The nanobody followed here covers a patch of DSBA oxidoreductase, from Pseudomonadota, where helices meet several loops. The patch is rich in aromatic side chains, with polar and charged groups among them. All structures and outcomes below are computed rather than measured, so even plausible effects on binding remain predictions.

Target sequence: MKIYYLFDPLCGWCYGASATLQKLNEIYPLTLTPTGLFYQCGRKMDADFARYAWSNDQRIEKLTDQPFSQAYLENVLQGQGEFNSANSLLALTAVQQIAPEKELTVLVALQKARYVDGLDNADLTVVEQVLHKLNLSQSVPLLSEQSTKVALEQRLQFGQQLAKNCGVQGVPQLIVEKDERLHIVPSQLLYGDVQSLDSYLKGL

Starting nanobody: EVQLVESGGGLVQAGGSLRLFCAASGFISDALPWAWLRQAPGKRREWVALIDQYGDTYYADSVKDRFTISRDNAKNTVSLQMNSLKPEDTAIYFCARVQYLAPILWGQGTQVTVSS

Computed backbone of the complex, before any changes:
Amino acid sequence: MKIYYLFDPLCGWCYGASATLQKLNEIYPLTLTPTGLFYQCGRKMDADFARYAWSNDQRIEKLTDQPFSQAYLENVLQGQGEFNSANSLLALTAVQQIAPEKELTVLVALQKARYVDGLDNADLTVVEQVLHKLNLSQSVPLLSEQSTKVALEQRLQFGQQLAKNCGVQGVPQLIVEKDERLHIVPSQLLYGDVQSLDSYLKGL
Amino acid sequence: EVQLVESGGGLVQAGGSLRLFCAASGFISDALPWAWLRQAPGKRREWVALIDQYGDTYYADSVKDRFTISRDNAKNTVSLQMNSLKPEDTAIYFCARVQYLAPILWGQGTQVTVSS
């Protein structure tokens, strides 16, 4: 049984699922499978769109108890940055190559930087700071390597093709391969008790 | 493959009204927002209106109180009622499906031209 986790580091619903997925990863290995929802996206926030984003993020917090801080609102949603997950994805790809067991920990730290600390994880400096704090400084030179970018783009092509084959339209998503069949996990299970998700997986 | 098709554009005098429609071909999730964006000649594509999966609506300041977005989940459609139209509203209007904060599926667009 192989479990693919489809995600993007700048997706608030993926951050909302992070606690459940960390607990699930104590039981099952997860294959992190980025889809590039915000990869090289140039969209800037305006005041009306920031209001929508904040309202949606408050619903995520209510559902999941994952905090969306005032610093996130002020420094990221109301800031001048663009929604671009490229730097965070390069970091995750570099970590996969040198310390694959730490990739989920890095993803969670990048999400906490954005949503809790109000540090824009689209910014390369923020991404590098996260890697240094996790004692992964050896991954930082890899962020500018062409081979890391090629590896990332291959991961994105794989995730996009997997989503297309399963008819999945968004992230976060778990897709399970078992006995040469693909199973789409109901998305609501990512926001609840991990035992319900484990029971679902065992019943496949 | 799902396609979005806009209709209802055209030429209208300033102060007039138009209603735009957008329909999806094939299955779409009720759990995704609909949005309208527009692009005037020589300008960037800009946000106009969004209606989320819960029915809450959000508008650009330039169209607030003049435009109304609505959705019909049974018909897989979104519409935009545009009242008190101004020459500045002249643009190609696009409907979109939005995943979180990203448009993931676009229509081809429909032209709206407001004459003075």

Numbering runs sequentially along each chain. At the start, the binder's CDR3 lies against target residues including L37, F38 and F49, while CDR2 meets the target helix carrying Y52 and R59. Each variant is compared with its parent, the best design so far.

What does D52W do in CDR2? The modelled interface deteriorates. Tryptophan rests against target Y52, N56 and R59 and hydrogen-bonds to N56, but the aspartate's salt bridge to R59 goes, as does binder Y54's contact there. The added bulk apparently cannot repay those losses.

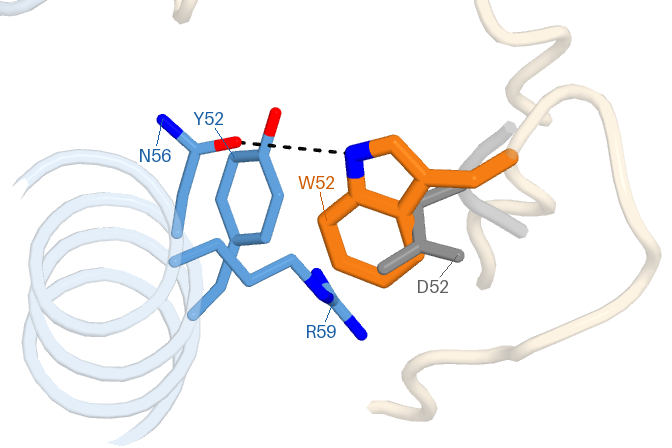
D52W, with the old side chain in gray, the new one in orange and target Y52, N56 and R59 in blue. These views use one predicted model apiece and draw its polar contacts as dashes; a bond that most other predictions lack is treated as absent in the text.

How does Y100R fare in CDR3? It makes the modelled interface deteriorate. Tyrosine nestles among target C11, G12, W13, F38 and N56 and hydrogen-bonds to D57. Arginine keeps only W13, suggesting that a flexible, charged chain fills this space less well than a ring.

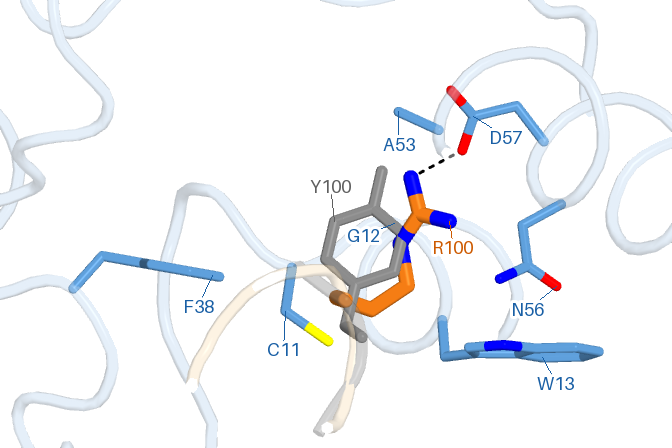
Y100R with target C11, W13, F38 and D57.

What about Y54F/Y58P in CDR2? The modelled interface deteriorates sharply. F54 keeps target R59 and adds W13 and L63, while P58 retains target Y52 but loses the packing and hydrogen bond with S55. Proline may also strain the backbone, though the two effects cannot be separated.

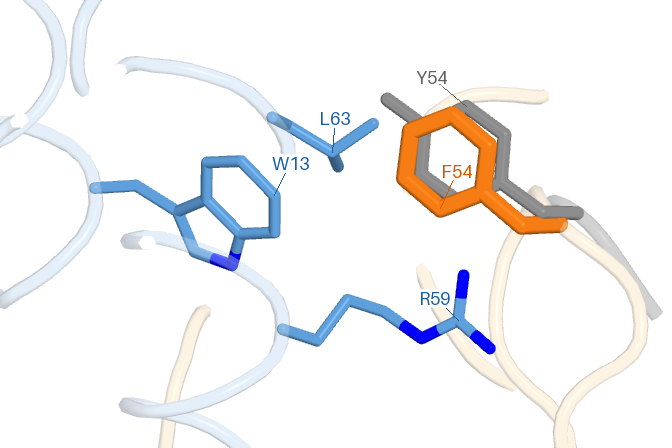
Y54F near target W13, R59 and L63, with the old binder laid onto the new pose.

And Y58R on its own? The deterioration in the modelled interface is large. The parent's tyrosine lies against target Y52 and S55, whereas the variant cannot be placed reliably. Losing the ring may matter, as may adding positive charge near target R51 and R59.

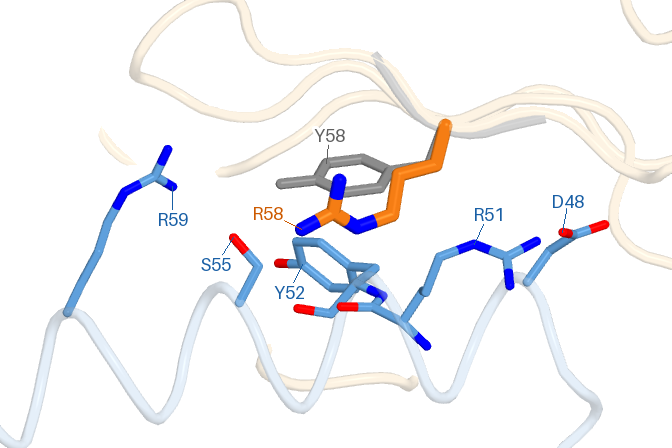
Y58R laid onto the parent's pose, near target R51, Y52, S55 and R59.

What comes of D56E/Y58N? Here the modelled interface deteriorates. Glutamate keeps the charge at this CDR2 position, yet only grazes target R59, with which aspartate forms a salt bridge. N58 holds target Y52 but lets go of S55. Either loss could be responsible.

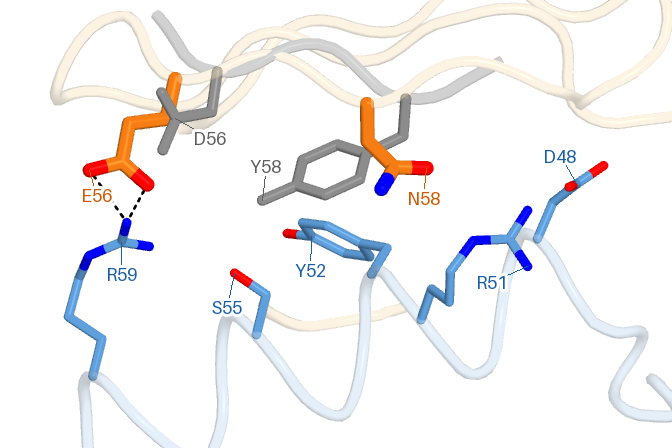
D56E/Y58N with target Y52, S55 and R59.

How do the neighbouring substitutions Y58I/Y59H work out? Together they cause the modelled interface to deteriorate. Isoleucine touches target Y52 without reaching S55. Binder position 59, formerly just brushing target D48, gains a backbone hydrogen bond to target R51, while framework D61 loses its own to D48.

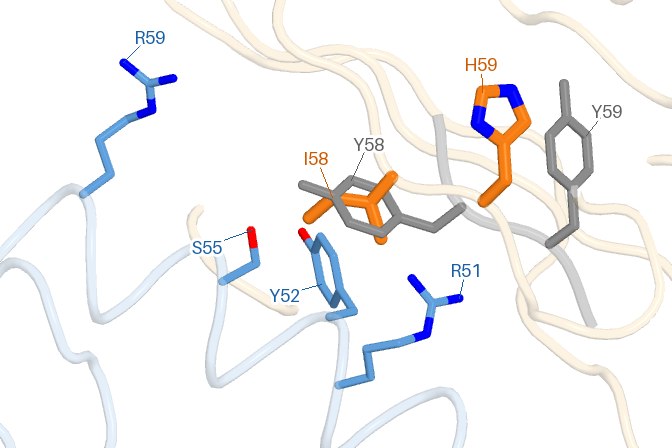
Y58I/Y59H beside target R51, Y52 and S55.

What happens with P33Y/D56E, spanning CDR1 and CDR2? The modelled interface deteriorates badly, leaving no trustworthy pose. In the parent, P33 scarcely meets target Y52 and D56 pairs with target R59. Replacing proline could reshape CDR1, but there are no new contacts to confirm this.

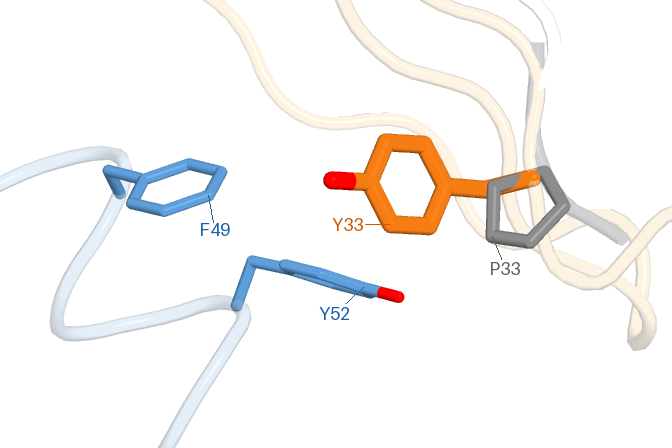
P33Y laid onto the parent's pose, near target F49 and Y52.

Where does S29A/L50Y lead? To a steep deterioration of the modelled interface, with the binder's placement uncertain. The parent's S29 in CDR1 only skims target Q169, while L50 in CDR2 sits against target Y52. Crowding by the larger tyrosine is one possible cause.

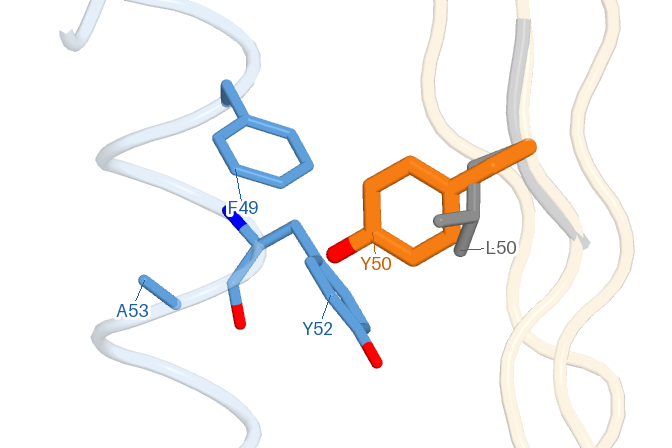
L50Y laid onto the parent's pose, with target F49, Y52 and A53.

What is the effect of Y58K/Y100D? The modelled interface deteriorates greatly, and no dependable pose emerges. Two well-packed rings give way to charges, and the aspartate replaces a hydrogen-bond partner of target D57 with a group likely to repel it.

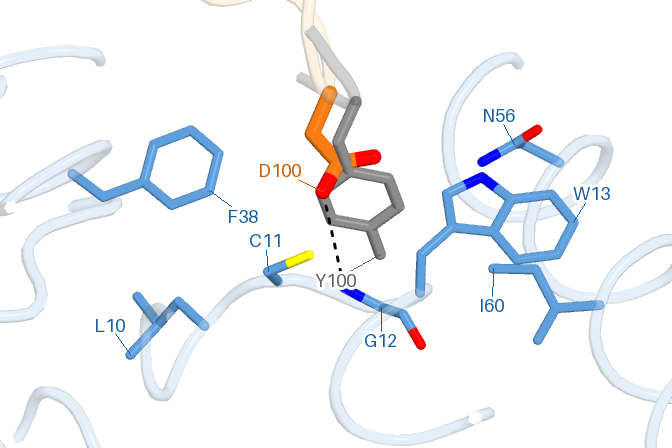
Y100D with target C11, G12, W13 and F38.

Does Q99N, which shortens a CDR3 side chain by one carbon, change anything? Yes, the modelled interface improves. Like glutamine, asparagine lies against target L37 and G170 and hydrogen-bonds to the V171 backbone. Binder Y100 loses target N56, but target Q169 gains hydrogen bonds with the backbones of binder F27 and S29, plus contact with binder I104. The shorter amide may let these loops settle closer. This variant becomes the parent.

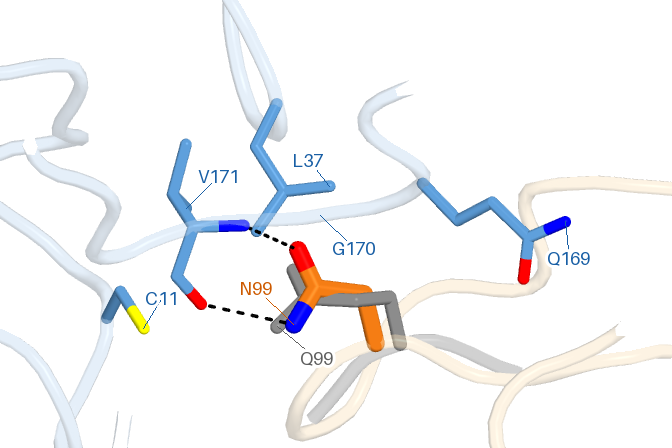
Q99N with target L37, Q169, G170 and V171.

How does the new parent respond to F27R/Y58G? Its modelled interface deteriorates. R27 in CDR1 loses the backbone hydrogen bond to target Q169, and glycine has no side chain to lay against target Y52 and S55. Framework W47 also parts from target F49.

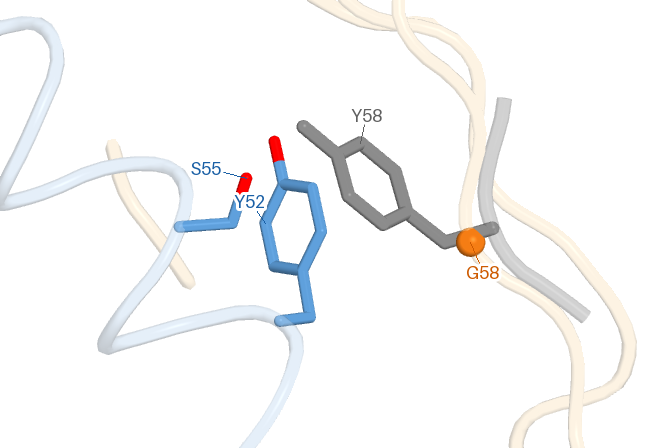
Y58G beside target Y52 and S55.

What does Y100L bring? A deterioration of the modelled interface, with a shifted pose. Leucine touches target C11, F38 and N56, but gives up G12, W13, I60 and the hydrogen bond to D57. CDR1's bonds to target Q169 vanish too. Hydrophobicity alone seems insufficient here.

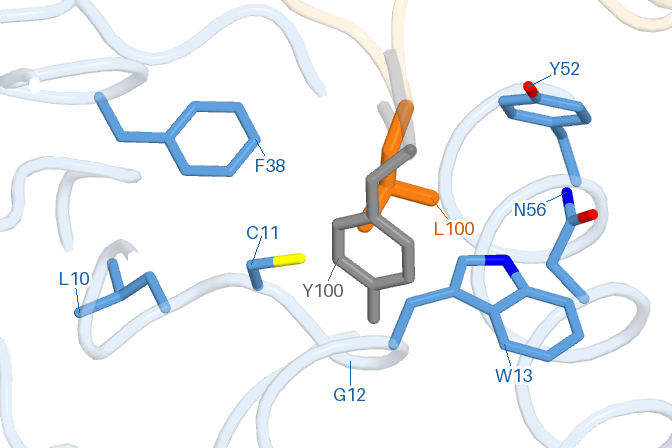
Y100L among target C11, W13, F38 and N56.

What about S29T/L101Y? With this pair the modelled interface improves. T29 keeps its backbone bond to target Q169 and adds packing there. Y101 retains leucine's contacts with target F49, Y52, A53 and F83, drops F38, and hydrogen-bonds to N56, D57 and the A53 backbone. Tyrosine plausibly suits a pocket that is both aromatic and polar, although neither substitution is tested alone. Both carry forward, despite the loss of binder D52's salt bridge.

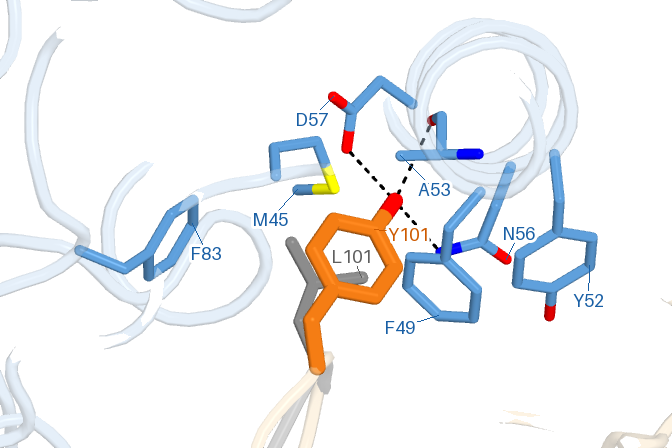
L101Y with target F49, Y52, N56, D57 and F83.

How does L50R/Y100R turn out? The modelled interface deteriorates severely, and the binder has no reliable placement. In the parent, L50 leans on target F49 and Y52, and Y100 on target C11, G12, F38 and I60. These largely nonpolar surroundings probably accommodate charge poorly.

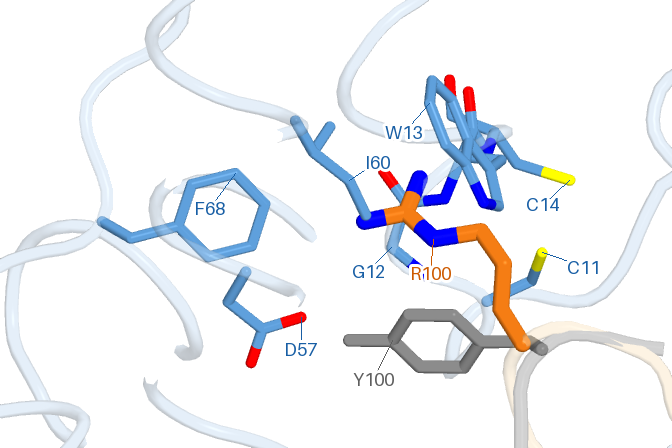
Y100R laid onto the parent's pose, near target C11, W13, D57 and I60.

What follows from N99T/I104L in CDR3? A large deterioration of the modelled interface, without a credible pose. The parent's N99 hydrogen-bonds to the target V171 backbone, while I104 merely brushes target L37 and Q169. Short, branched threonine may be unable to stand in for the amide, but leucine could contribute.

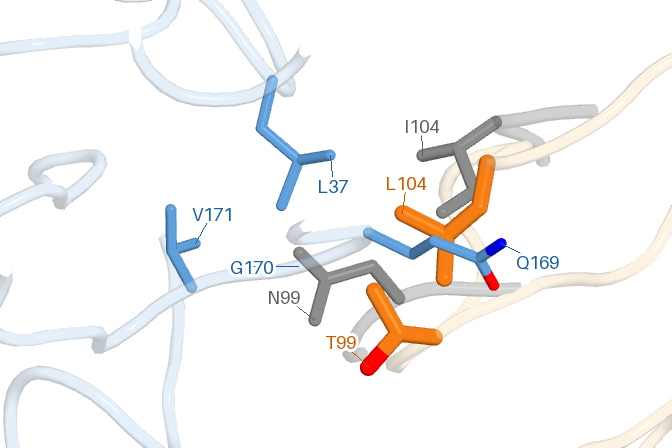
N99T/I104L with target L37, Q169, G170 and V171.

And I104V alone? The modelled interface is essentially unchanged, and the parent stays. Both side chains only graze target L37 and Q169, so the missing methyl group seems to matter little.

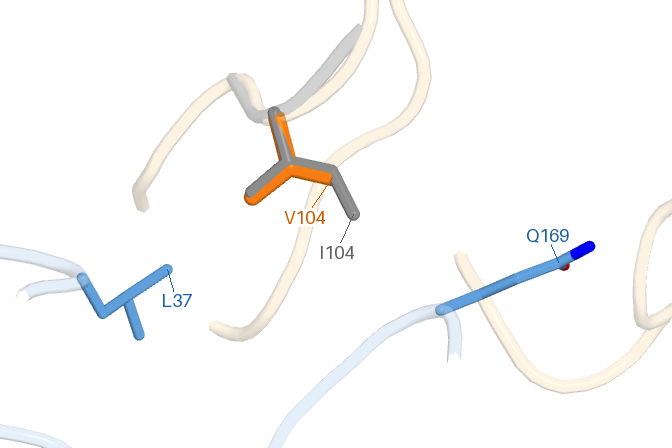
I104V near target L37 and Q169.

What does N99D do? It makes the modelled interface deteriorate sharply. Aspartate has nearly the same shape, but loses the hydrogen bond to the target V171 backbone and most contact with L37 and G170. CDR1 also releases target Q169. The site probably needs the amide's hydrogen-bond donor, disfavors negative charge, or both.

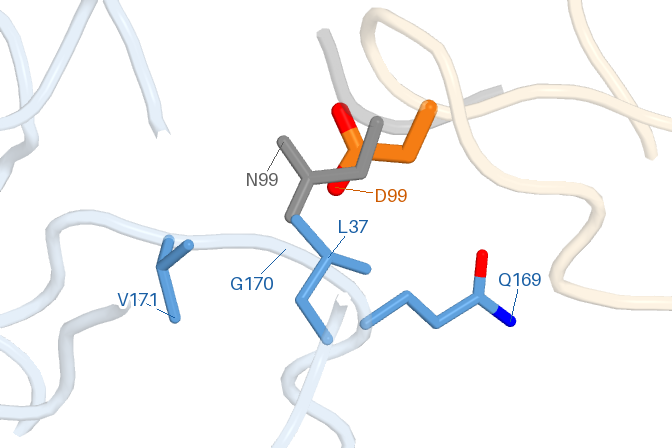
N99D with target L37, Q169, G170 and V171.

How does L32H/P103W fare? The modelled interface improves, and both substitutions are kept. In CDR1, histidine preserves leucine's packing against target Q169 and adds a hydrogen bond to its backbone. In CDR3, proline hardly reaches target R43, whereas tryptophan lies against both R43 and F49. Binder D52 also regains its salt bridge to target R59. The gain may come from either substitution or both.

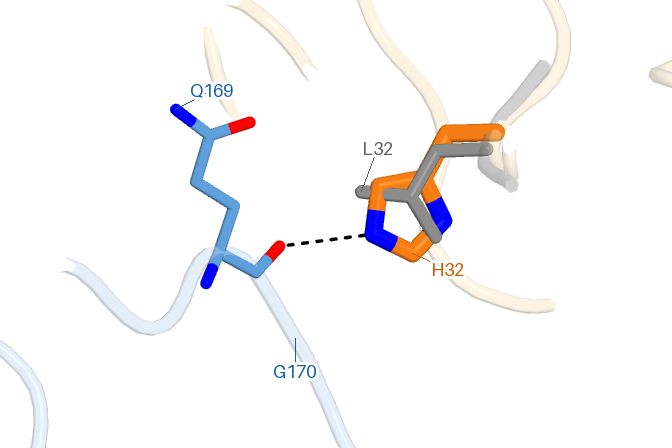
L32H beside target Q169 and G170.

The best design overall carries S29T/L32H/Q99N/L101Y/P103W. Its modelled interface is greatly improved over the start and is predicted with confidence.

Final nanobody: EVQLVESGGGLVQAGGSLRLFCAASGFITDAHPWAWLRQAPGKRREWVALIDQYGDTYYADSVKDRFTISRDNAKNTVSLQMNSLKPEDTAIYFCARVNYYAWILWGQGTQVTVSS

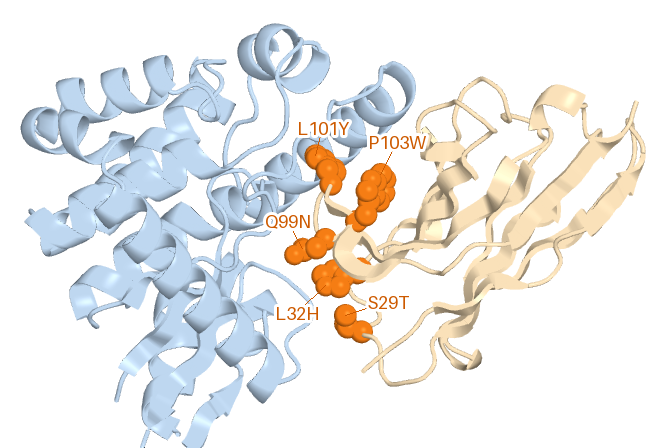
The final complex, with the target in pale blue, the binder in pale orange and side chains that differ from the start as orange spheres.

For this target, the predictions favor an aromatic CDR3 that also makes hydrogen bonds. Binder Y100 and Y101 fill nonpolar surroundings while both reaching target D57, and W103 covers target R43 and F49. Position 99 does best with a short, neutral amide facing the target V171 backbone. In CDR1, T29 and H32 engage target Q169, though they, like Y101 and W103, are supported only by paired substitutions.

In CDR2, the predictions favor keeping L50 and Y58 against target Y52, and aspartates at binder positions 52 and 56 opposite target R59. They argue against aspartate at binder position 99, arginine or leucine at 100, and giving up the ring at 58, since the modelled interface deteriorates in every variant that lacks it.